# Designing a minibinder against a Micrococcales Tat pathway signal sequence domain protein

How can a small protein grip a surface that is greasy in one part and charged in another? This site, on a Tat pathway signal sequence domain protein from Micrococcales, was largely helical, with glycines, alanines and larger hydrophobic residues lying near a mixture of acids and arginines. A binder had to cover the nonpolar surface without stranding charges away from water.

Target sequence: MPTPVSAPMILNDSRSVPHLLVSSAATYAIALVDPRGLDRTSLRAYRAANSAFTAWMAWAVLSTETPDLSRRARAGAAVGGAALGLASARWSERLDGRMHERLSRWGVRRPRVLLAAGSTALGVLGWWRGRQDAAEDLRPES

The starting binder, 65 residues with two helices at the interface: MLVPLTFVEPLQDAAREAKKAAEEEGEDPSEEDIEARQFRRLIERLAEKLPKASKPLREFFDALA

The two are predicted to dock like this:
């Protein structure tokens, strides 16, 4: 009999719809926040949320794509993703600000909503591409 | 917010490439050696896809190995 505690494991399946829903909600929520307007405590929380999300996404990808790697190796890569997120935080926040300003100059009334929707759309497309690539790898012909 | 979006896709591609490379090299003697090679290939492919992060990434994952 399969165990009843498999539900948390489906969120770690990067090809699953529940994973998409959670990752899309998180992407949208984080992207709505303009980091330029945050005080120090809130900025630290924003960066921590981004890093935790990156680590979870990395863990899910590695657990789905390379289950043969040890748990230690996958956890190390997930931690590495979080560390990269923290190391690149100022660069990504600067790029976010430049995109926001560019959209404002183009007359976009709500640049945060457009950035959040665009970021979510890119995440969905990436998720879909990953599923299509996995399906094609399993087929012996075109 | 760009880090999750710009890291996850290269990571997924690197993971697939590393798995394929390890399977092609799987005639070598040990499953544990195979796993270490797969991890090393993963780091190599990821470093190729994220060139700004390549040196810190290699140093970090070498410390974990």
């Amino acid at each position: 009999m399969p165990t009843p505690v498999s539900a948390p494991m489906i969120l770690n399946d990067s090809r699953s719809v529940p994973h998409l829903l959670v990752s899309s909600a998180a992407t949208y929520a984080i992207a709505l926040v303009d980091p330029r307007g945050l005080d120090r405590t809130s900025l630290r929380a924003y960066r921590a949320a981004n890093s935790a999300f990156t680590a979870w996404m990395a863990w899910a990808v590695l657990s789905t794509e390379t289950p043969d790697l040890s748990r230690r190796a996958r956890a190390g890569a997930a931690v590495g993703g979080a560390a990269l997120g923290l190391a690149s935080a100022r660069w990504s926040e600067r790029l976010d600000g430049r995109m926001h300003e560019r959209l404002s100059r183009w007359g976009v009334r709500r640049p945060r909503v457009l950035l959040a929707a665009g970021s979510t759309a890119l995440g969905v497309l990436g998720w879909w591409r990953g599923r299509q690539d996995a399906a094609e790898d399993l087929r012996p012909e075109s | 917010m760009l880090v999750p979006l710009t890291f996850v896709e290269p990571l997924q591609d690197a993971a697939r490439e590393a798995k394929k490379a390890a399977e092609e090299e799987g005639e070598d003697p040990s499953e544990e050696d195979i796993e270490a090679r797969q991890f090393r290939r993963l780091i190599e492919r990821l470093a190729e896809k994220l060139p700004k992060a390549s040196k810190p990434l290699r140093e970090f994952f070498d410390a974990l190995a």

Nothing was measured in the laboratory; a prediction model computed every structure and outcome. Each candidate was built from the current lead and compared with it, and swaps were carried forward only where stated.

## 1. K52P

Lys52, in the binder's second helix, lay against target Trp91. Its replacement was predicted to be harmless, and the lead was unchanged. Proline made no lasting target contact, so the lysine's packing was probably dispensable.

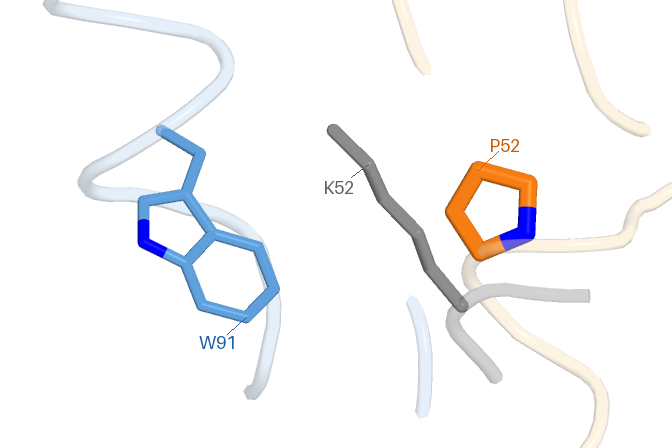
K52P near target Trp91, with the old side chain gray, the new one orange and target residues blue. In every panel, a dashed line is a polar contact in that particular model; the text follows the consensus of the predictions, so the two can differ.

## 2. L11E

Leu11, in the first helix, nestled against target Ala58, Val61 and Leu62. The candidate ranked worse and could not be placed reliably. Burying a carboxylate in this nonpolar patch would likely cost hydration with nothing in return.

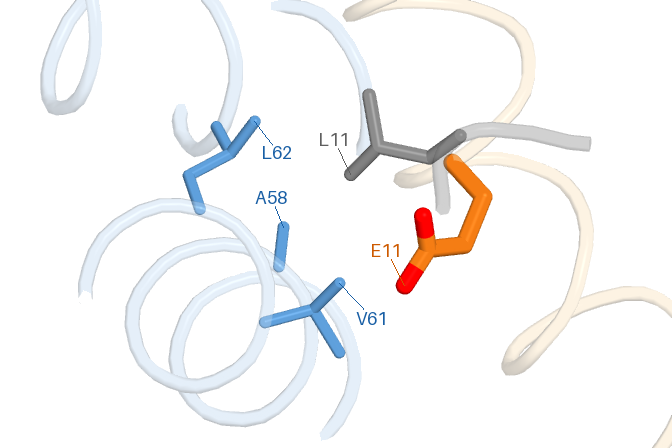
L11E beside target Ala58, Val61 and Leu62.

## 3. L5M + F60K

Binder Leu5 touched target Ser119, while Phe60 had no stable partner on the target. The calculation disfavored the pair. With the binding geometry uncertain, neither the more flexible methionine nor the added charge could be singled out.

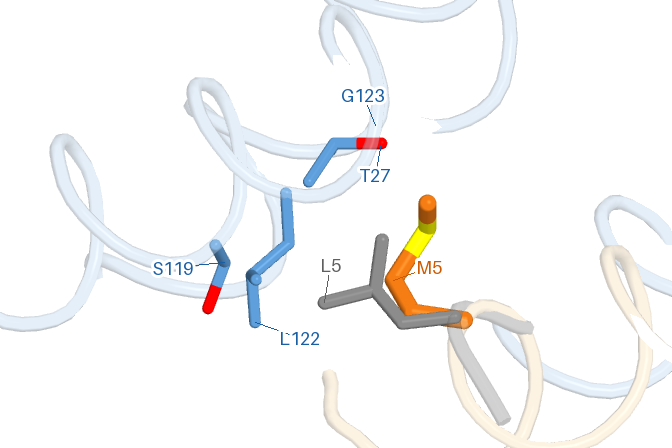
L5M with target Thr27, Ser119, Leu122 and Gly123.

## 4. L5V + L42Q

These swaps replaced Leu5, against target Ser119, and Leu42, which grazed target Leu62 and Leu69. They were predicted to impair binding, and no dependable pose emerged. Shortening one leucine and making the other polar may have weakened hydrophobic packing.

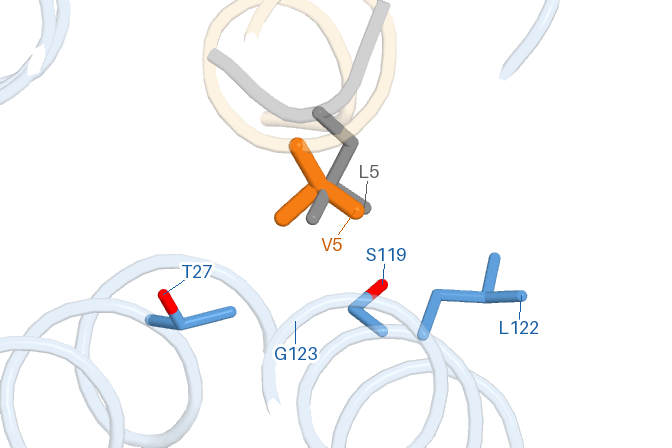
L5V with target Thr27, Ser119, Leu122 and Gly123.

## 5. L2K + K19R

Binder Leu2 rested on target Leu95 and Met99; Lys19 only brushed target Glu65, Thr66 and Asp68. This candidate ranked worse, with an uncertain pose. Placing a charge on a greasy surface seemed a likelier cause than exchanging two basic residues, although neither was tested alone.

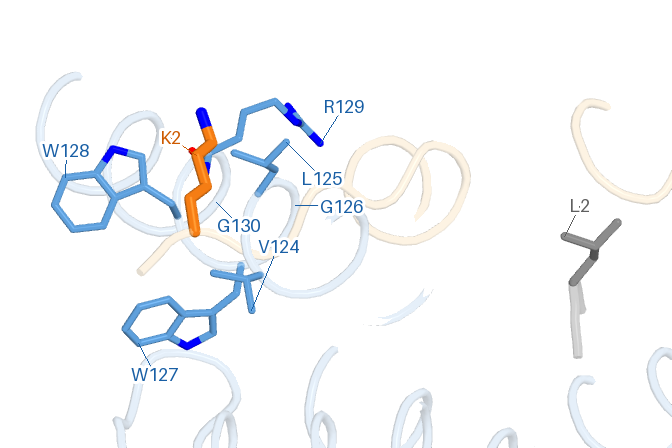
L2K, laid onto the earlier design's pose, with target residues Val124 through Gly130.

## 6. L5F + K19M

Leu5 again started beside target Ser119, and Lys19 at the fringe of target Glu65, Thr66 and Asp68. The combination was predicted to be harmful, leaving no trustworthy arrangement. The ring may have been too bulky, or the lysine's charge may have been missed near those acids.

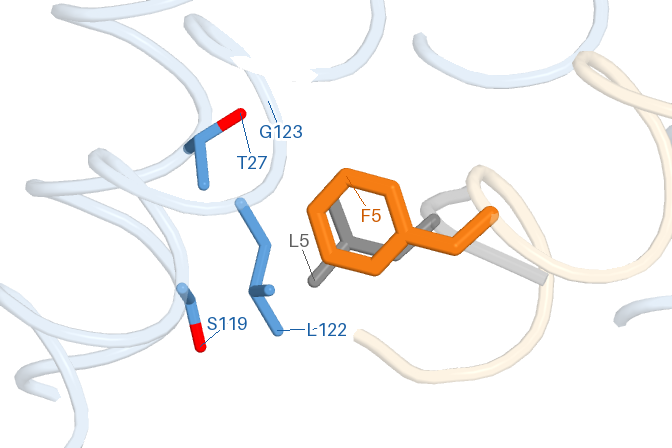
L5F with target Thr27, Ser119, Leu122 and Gly123.

## 7. Q12R

Binder Gln12 lay on target Val61 and Glu65, hydrogen-bonding to the latter. The calculation favored the swap, making this the current lead. Arginine kept both packing contacts, and binder Val3 gained one with target Thr54. A long, positive side chain plausibly suited the nearby acids, but no salt bridge appeared and target Arg129 was close, so the contacts explained the gain only partly.

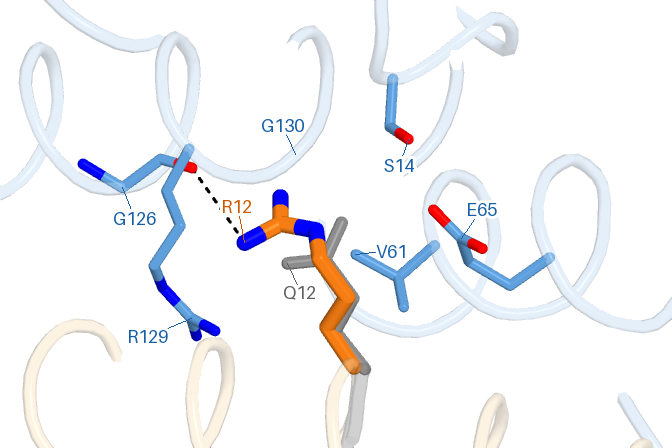
Q12R among target Val61, Glu65, Gly126, Arg129 and Gly130.

## 8. L2H + L42A

Binder Leu2 now contacted target Ser92 and Leu95, while Leu42 skimmed target Leu62 and Leu69. The candidate ranked far worse and had no reliable placement. Removing two leucines may have cost nonpolar packing at the interface or within the binder.

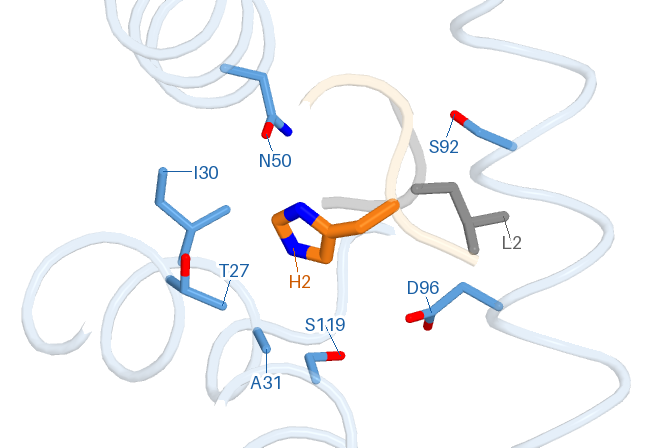
L2H with surrounding target residues, including Ile30, Asn50, Ser92 and Ser119.

## 9. M1S + E9F

Binder Met1 touched target Ile30 and Ala31, and its backbone hydrogen-bonded to target Asn50. Glu9 lay over target Gly126 and formed a salt bridge with target Arg129. Together the swaps were predicted to improve binding, and both were carried forward.

Ser1 hydrogen-bonded to Asn50, Phe9 covered target Leu122, Gly123 and Gly126, and binder Leu2 shifted from target Leu95 to Ser119. Glycines leave a helix face open for a flat ring, which may have outweighed the lost salt bridge, though serine could also have contributed.

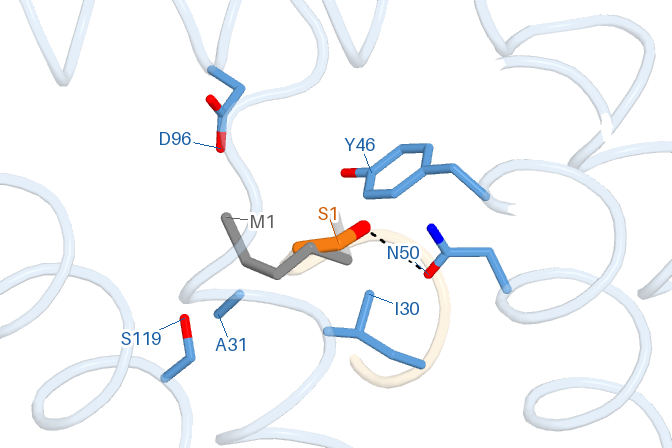
M1S near target Ile30, Ala31, Tyr46 and Asn50.

## 10. S1M + E35D + F60L

Binder Ser1 bonded to target Asn50; Glu35 touched target Leu69 and hydrogen-bonded to Ser70; Phe60 now lay on target Val79 and Gly80. The calculation strongly disfavored this set. Met1 reached target Ala31 and Ser119, while binder Leu2 returned to target Leu95. Asp35 lost the Leu69 contact and Leu60 the Val79 contact. Either the rearranged N-terminus or the thinner packing could have been responsible.

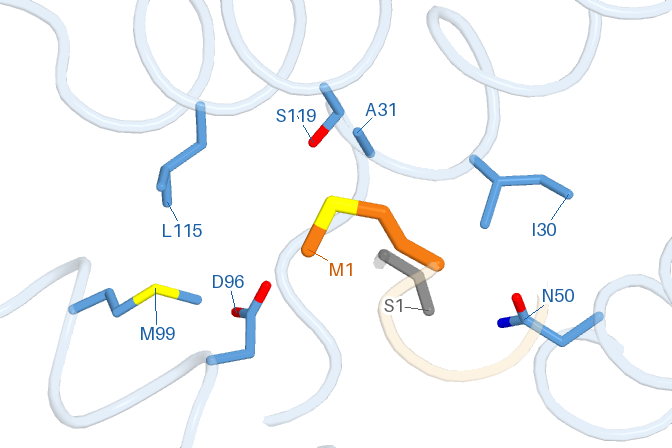
S1M near target Ala31, Asn50 and Ser119.

## 11. F9Y + R16E

Binder Phe9 covered target Leu122, Gly123 and Gly126, and Arg16 formed salt bridges with target Glu65 and Asp137. The pair ranked far worse. Tyr9 hydrogen-bonded to the backbone of target Gly123 and Trp127 but left Leu122. Glu16 faced three target acids, Glu65, Asp133 and Asp137, making repulsion a likely contributor.

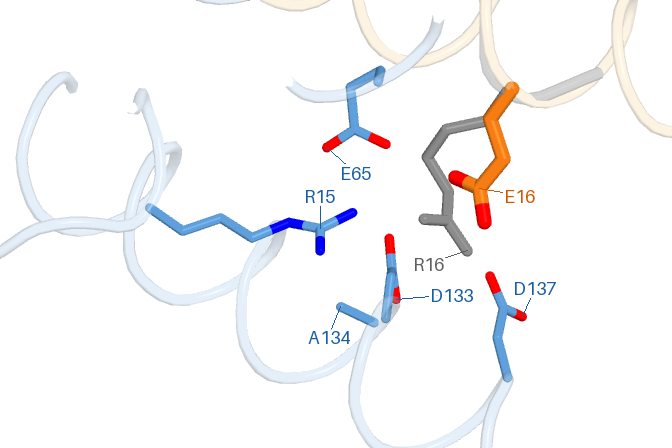
R16E facing target Arg15, Glu65, Asp133 and Asp137.

## 12. R12I + K52D

Binder Arg12 stretched across target Val61, Glu65 and Gly130 and bonded to the backbone of target Gly126; Lys52 scarcely met target Trp91. These swaps were predicted to impair binding greatly, and the pose became uncertain. Isoleucine lacked arginine's reach and charge, a plausible cause, though the new aspartate could not be cleared.

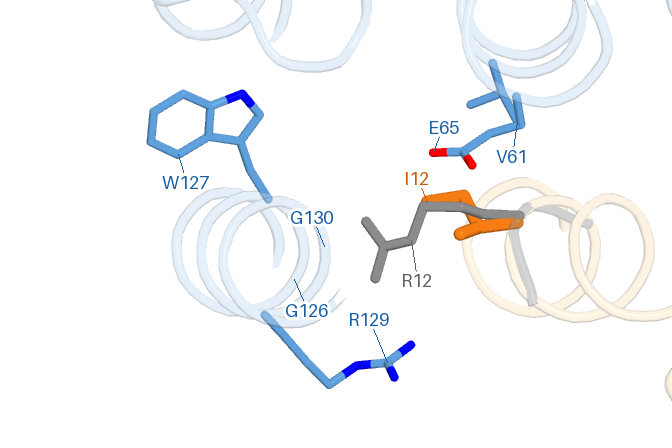
R12I among target Val61, Glu65, Gly126 and Gly130.

## 13. L5R

In the current lead, Leu5 sat against target Leu122 and Gly123. The swap was disfavored by the calculation. Arginine hydrogen-bonded to target Thr27 but gave up Leu122, and binder Leu2 and Phe9 each lost a contact. A polar bond apparently could not replace the leucine's snug fit.

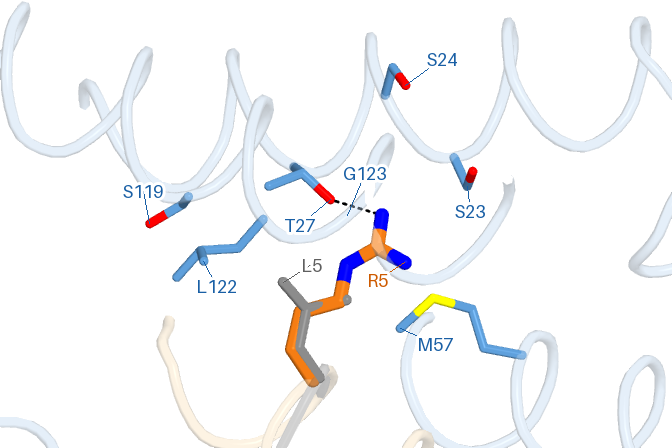
L5R with target Thr27, Leu122 and Gly123.

## 14. R12N + D13W + R16N

Binder Arg12 lay along target Val61, Glu65 and Gly130, Asp13 paired with target Arg129, and Arg16 with target Glu65 and Asp137. Replacing all three was predicted to be very harmful. No credible pose remained, possibly because so much charge pairing vanished at once.

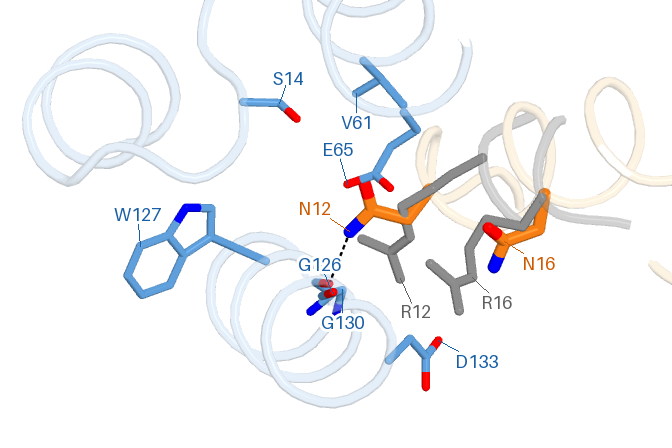
R12N and R16N near target Val61, Glu65, Gly130 and Asp133.

## 15. F7Y + R16H + Q38Y

Binder Phe7 touched target Gly81 and Leu84, Arg16 bridged target Glu65 and Asp137, and Gln38 leaned on target Leu69. The candidate ranked worse. Both tyrosines added contacts, including a hydrogen bond from Tyr7 to the backbone of target Ala77, but His16 held only a hydrogen bond to Asp137. Losing salt bridges or burying a hydroxyl may have outweighed the extra packing.

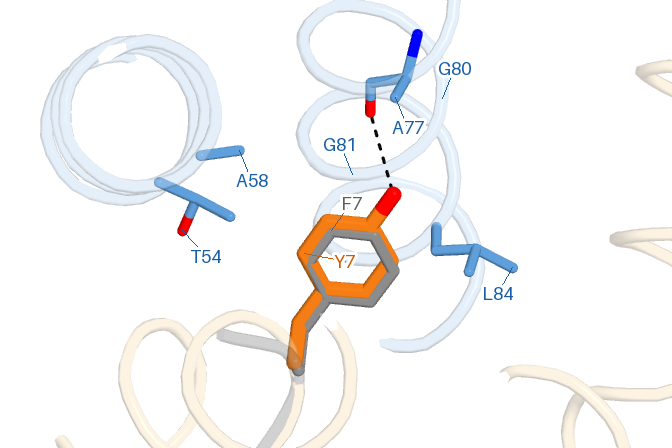
F7Y among target Thr54, Ala58, Ala77, Gly81 and Leu84.

## 16. D13E + Q38R + F60I

Binder Asp13 paired with target Arg129, Gln38 touched target Leu69, and Phe60 covered target Val79 and Gly80. The trio was predicted to be helpful and became the current lead. Glu13 kept its salt bridge and Ile60 touched only Gly80. Arg38 formed a salt bridge and a backbone hydrogen bond with target Asp68, while binder Arg12 paired with target Asp133. Better charge matching was a plausible reason.

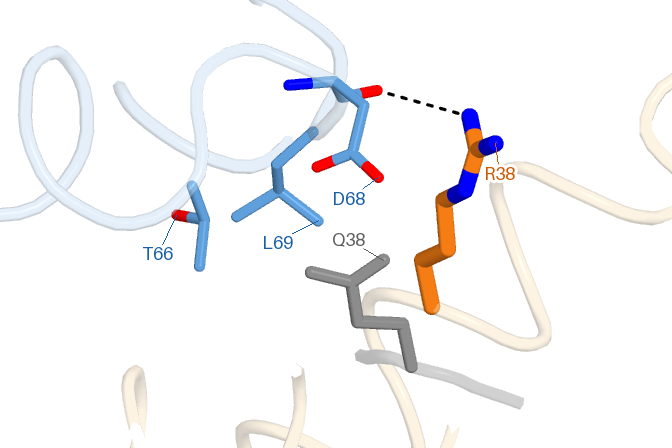
Q38R beside target Thr66, Asp68 and Leu69.

## 17. E13D

This swap restored aspartate where Glu13 paired with target Arg129, close to target Asp133. The candidate ranked about the same, so Glu13 stayed. Aspartate made the same salt bridge, suggesting that the previous gain came from Q38R, F60I or both.

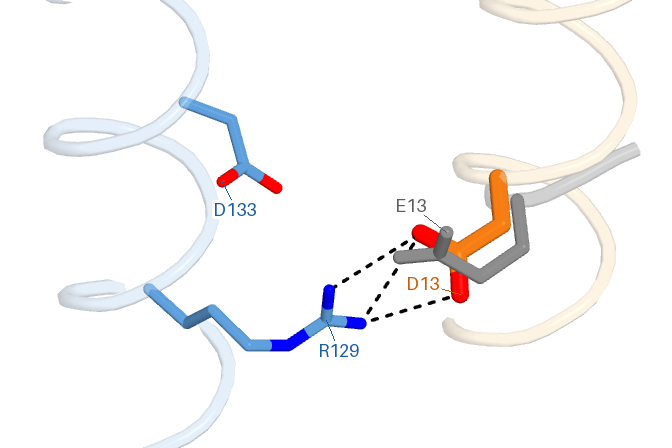
E13D near target Arg129 and Asp133.

## 18. E35D + F61Y

Binder Glu35 rested on target Ser70, while Phe61 had no persistent target contact. The calculation favored the pair, which entered the lead. Asp35 stayed on Ser70. Tyr61 settled against target Trp91, Arg94, Leu95 and Arg98, hydrogen-bonding to both arginines, to Arg98 through backbone. Binder Leu57 also reached Trp91 and Leu95, although binder Arg38 lost its salt bridge. The newly covered patch probably explained the gain, but tyrosine was not tested alone.

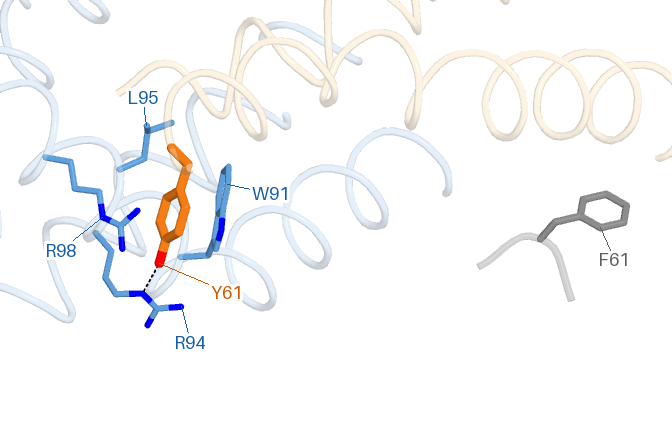
F61Y, with the old binder laid onto the new pose, beside target Trp91, Arg94, Leu95 and Arg98.

## 19. F7Y + F9Y

Binder Phe7 contacted target Thr54, Ala58, Gly81 and Leu84, and Phe9 lay over target Gly126. Adding two hydroxyls was predicted to impair binding. Both tyrosines kept that packing and hydrogen-bonded to the target backbone, yet binder Arg12 and Arg16 lost their salt bridges to target Asp133. The hydroxyls may have nudged the helix or been costly to strip of water.

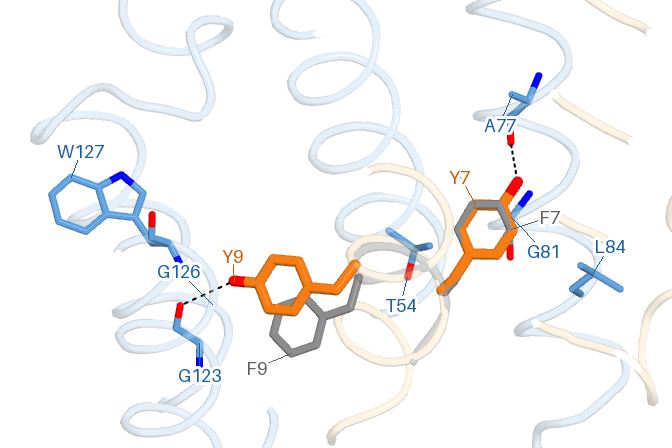
F7Y and F9Y with target Thr54, Ala77, Gly81, Leu84, Gly123, Gly126 and Trp127.

## What the predictions favored

Candidate 18 was the best design, ranking far better than the start, with a confidently predicted interface. It carried M1S + E9F + Q12R + D13E + E35D + Q38R + F60I + F61Y.

Final sequence: SLVPLTFVFPLREAAREAKKAAEEEGEDPSEEDIDARRFRRLIERLAEKLPKASKPLREIYDALA

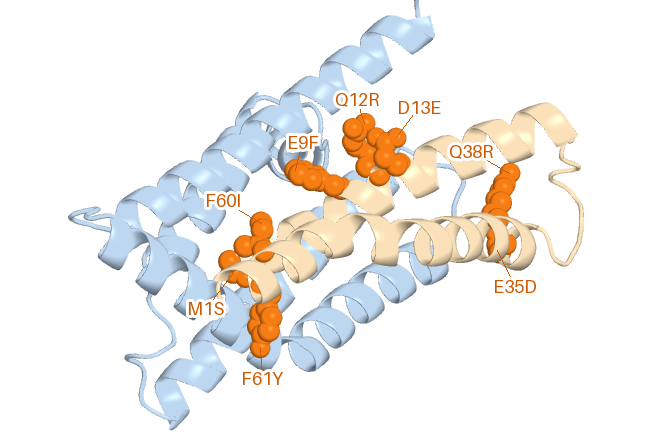
The final complex, with the target pale blue, the binder pale orange and side chains that differ from the start as orange spheres.

Along the binder's first helix, the predictions favored a nonpolar face: leucines at positions 2, 5 and 11, and phenylalanines at 7 and 9 over the target's glycine-bearing helices. Beyond it they favored matched charges, with Arg12 and Arg16 toward the acidic cluster of target Glu65, Asp133 and Asp137, and either acid at 13 for target Arg129.

The favored combinations also placed binder Ser1 at target Asn50, Arg38 at target Asp68, and Tyr61 on the aromatic and basic patch around target Trp91, though none was isolated. Binder position 52 tolerated proline.

The clearest things to avoid were glutamate at binder position 11 and arginine at 5. With less certainty, because swaps came together, the predictions also disfavored polar residues at 2, tyrosine at 7 or 9, and loss of either Arg12 or Arg16. Extra hydrogen bonds were not enough when nonpolar packing or charge pairing suffered.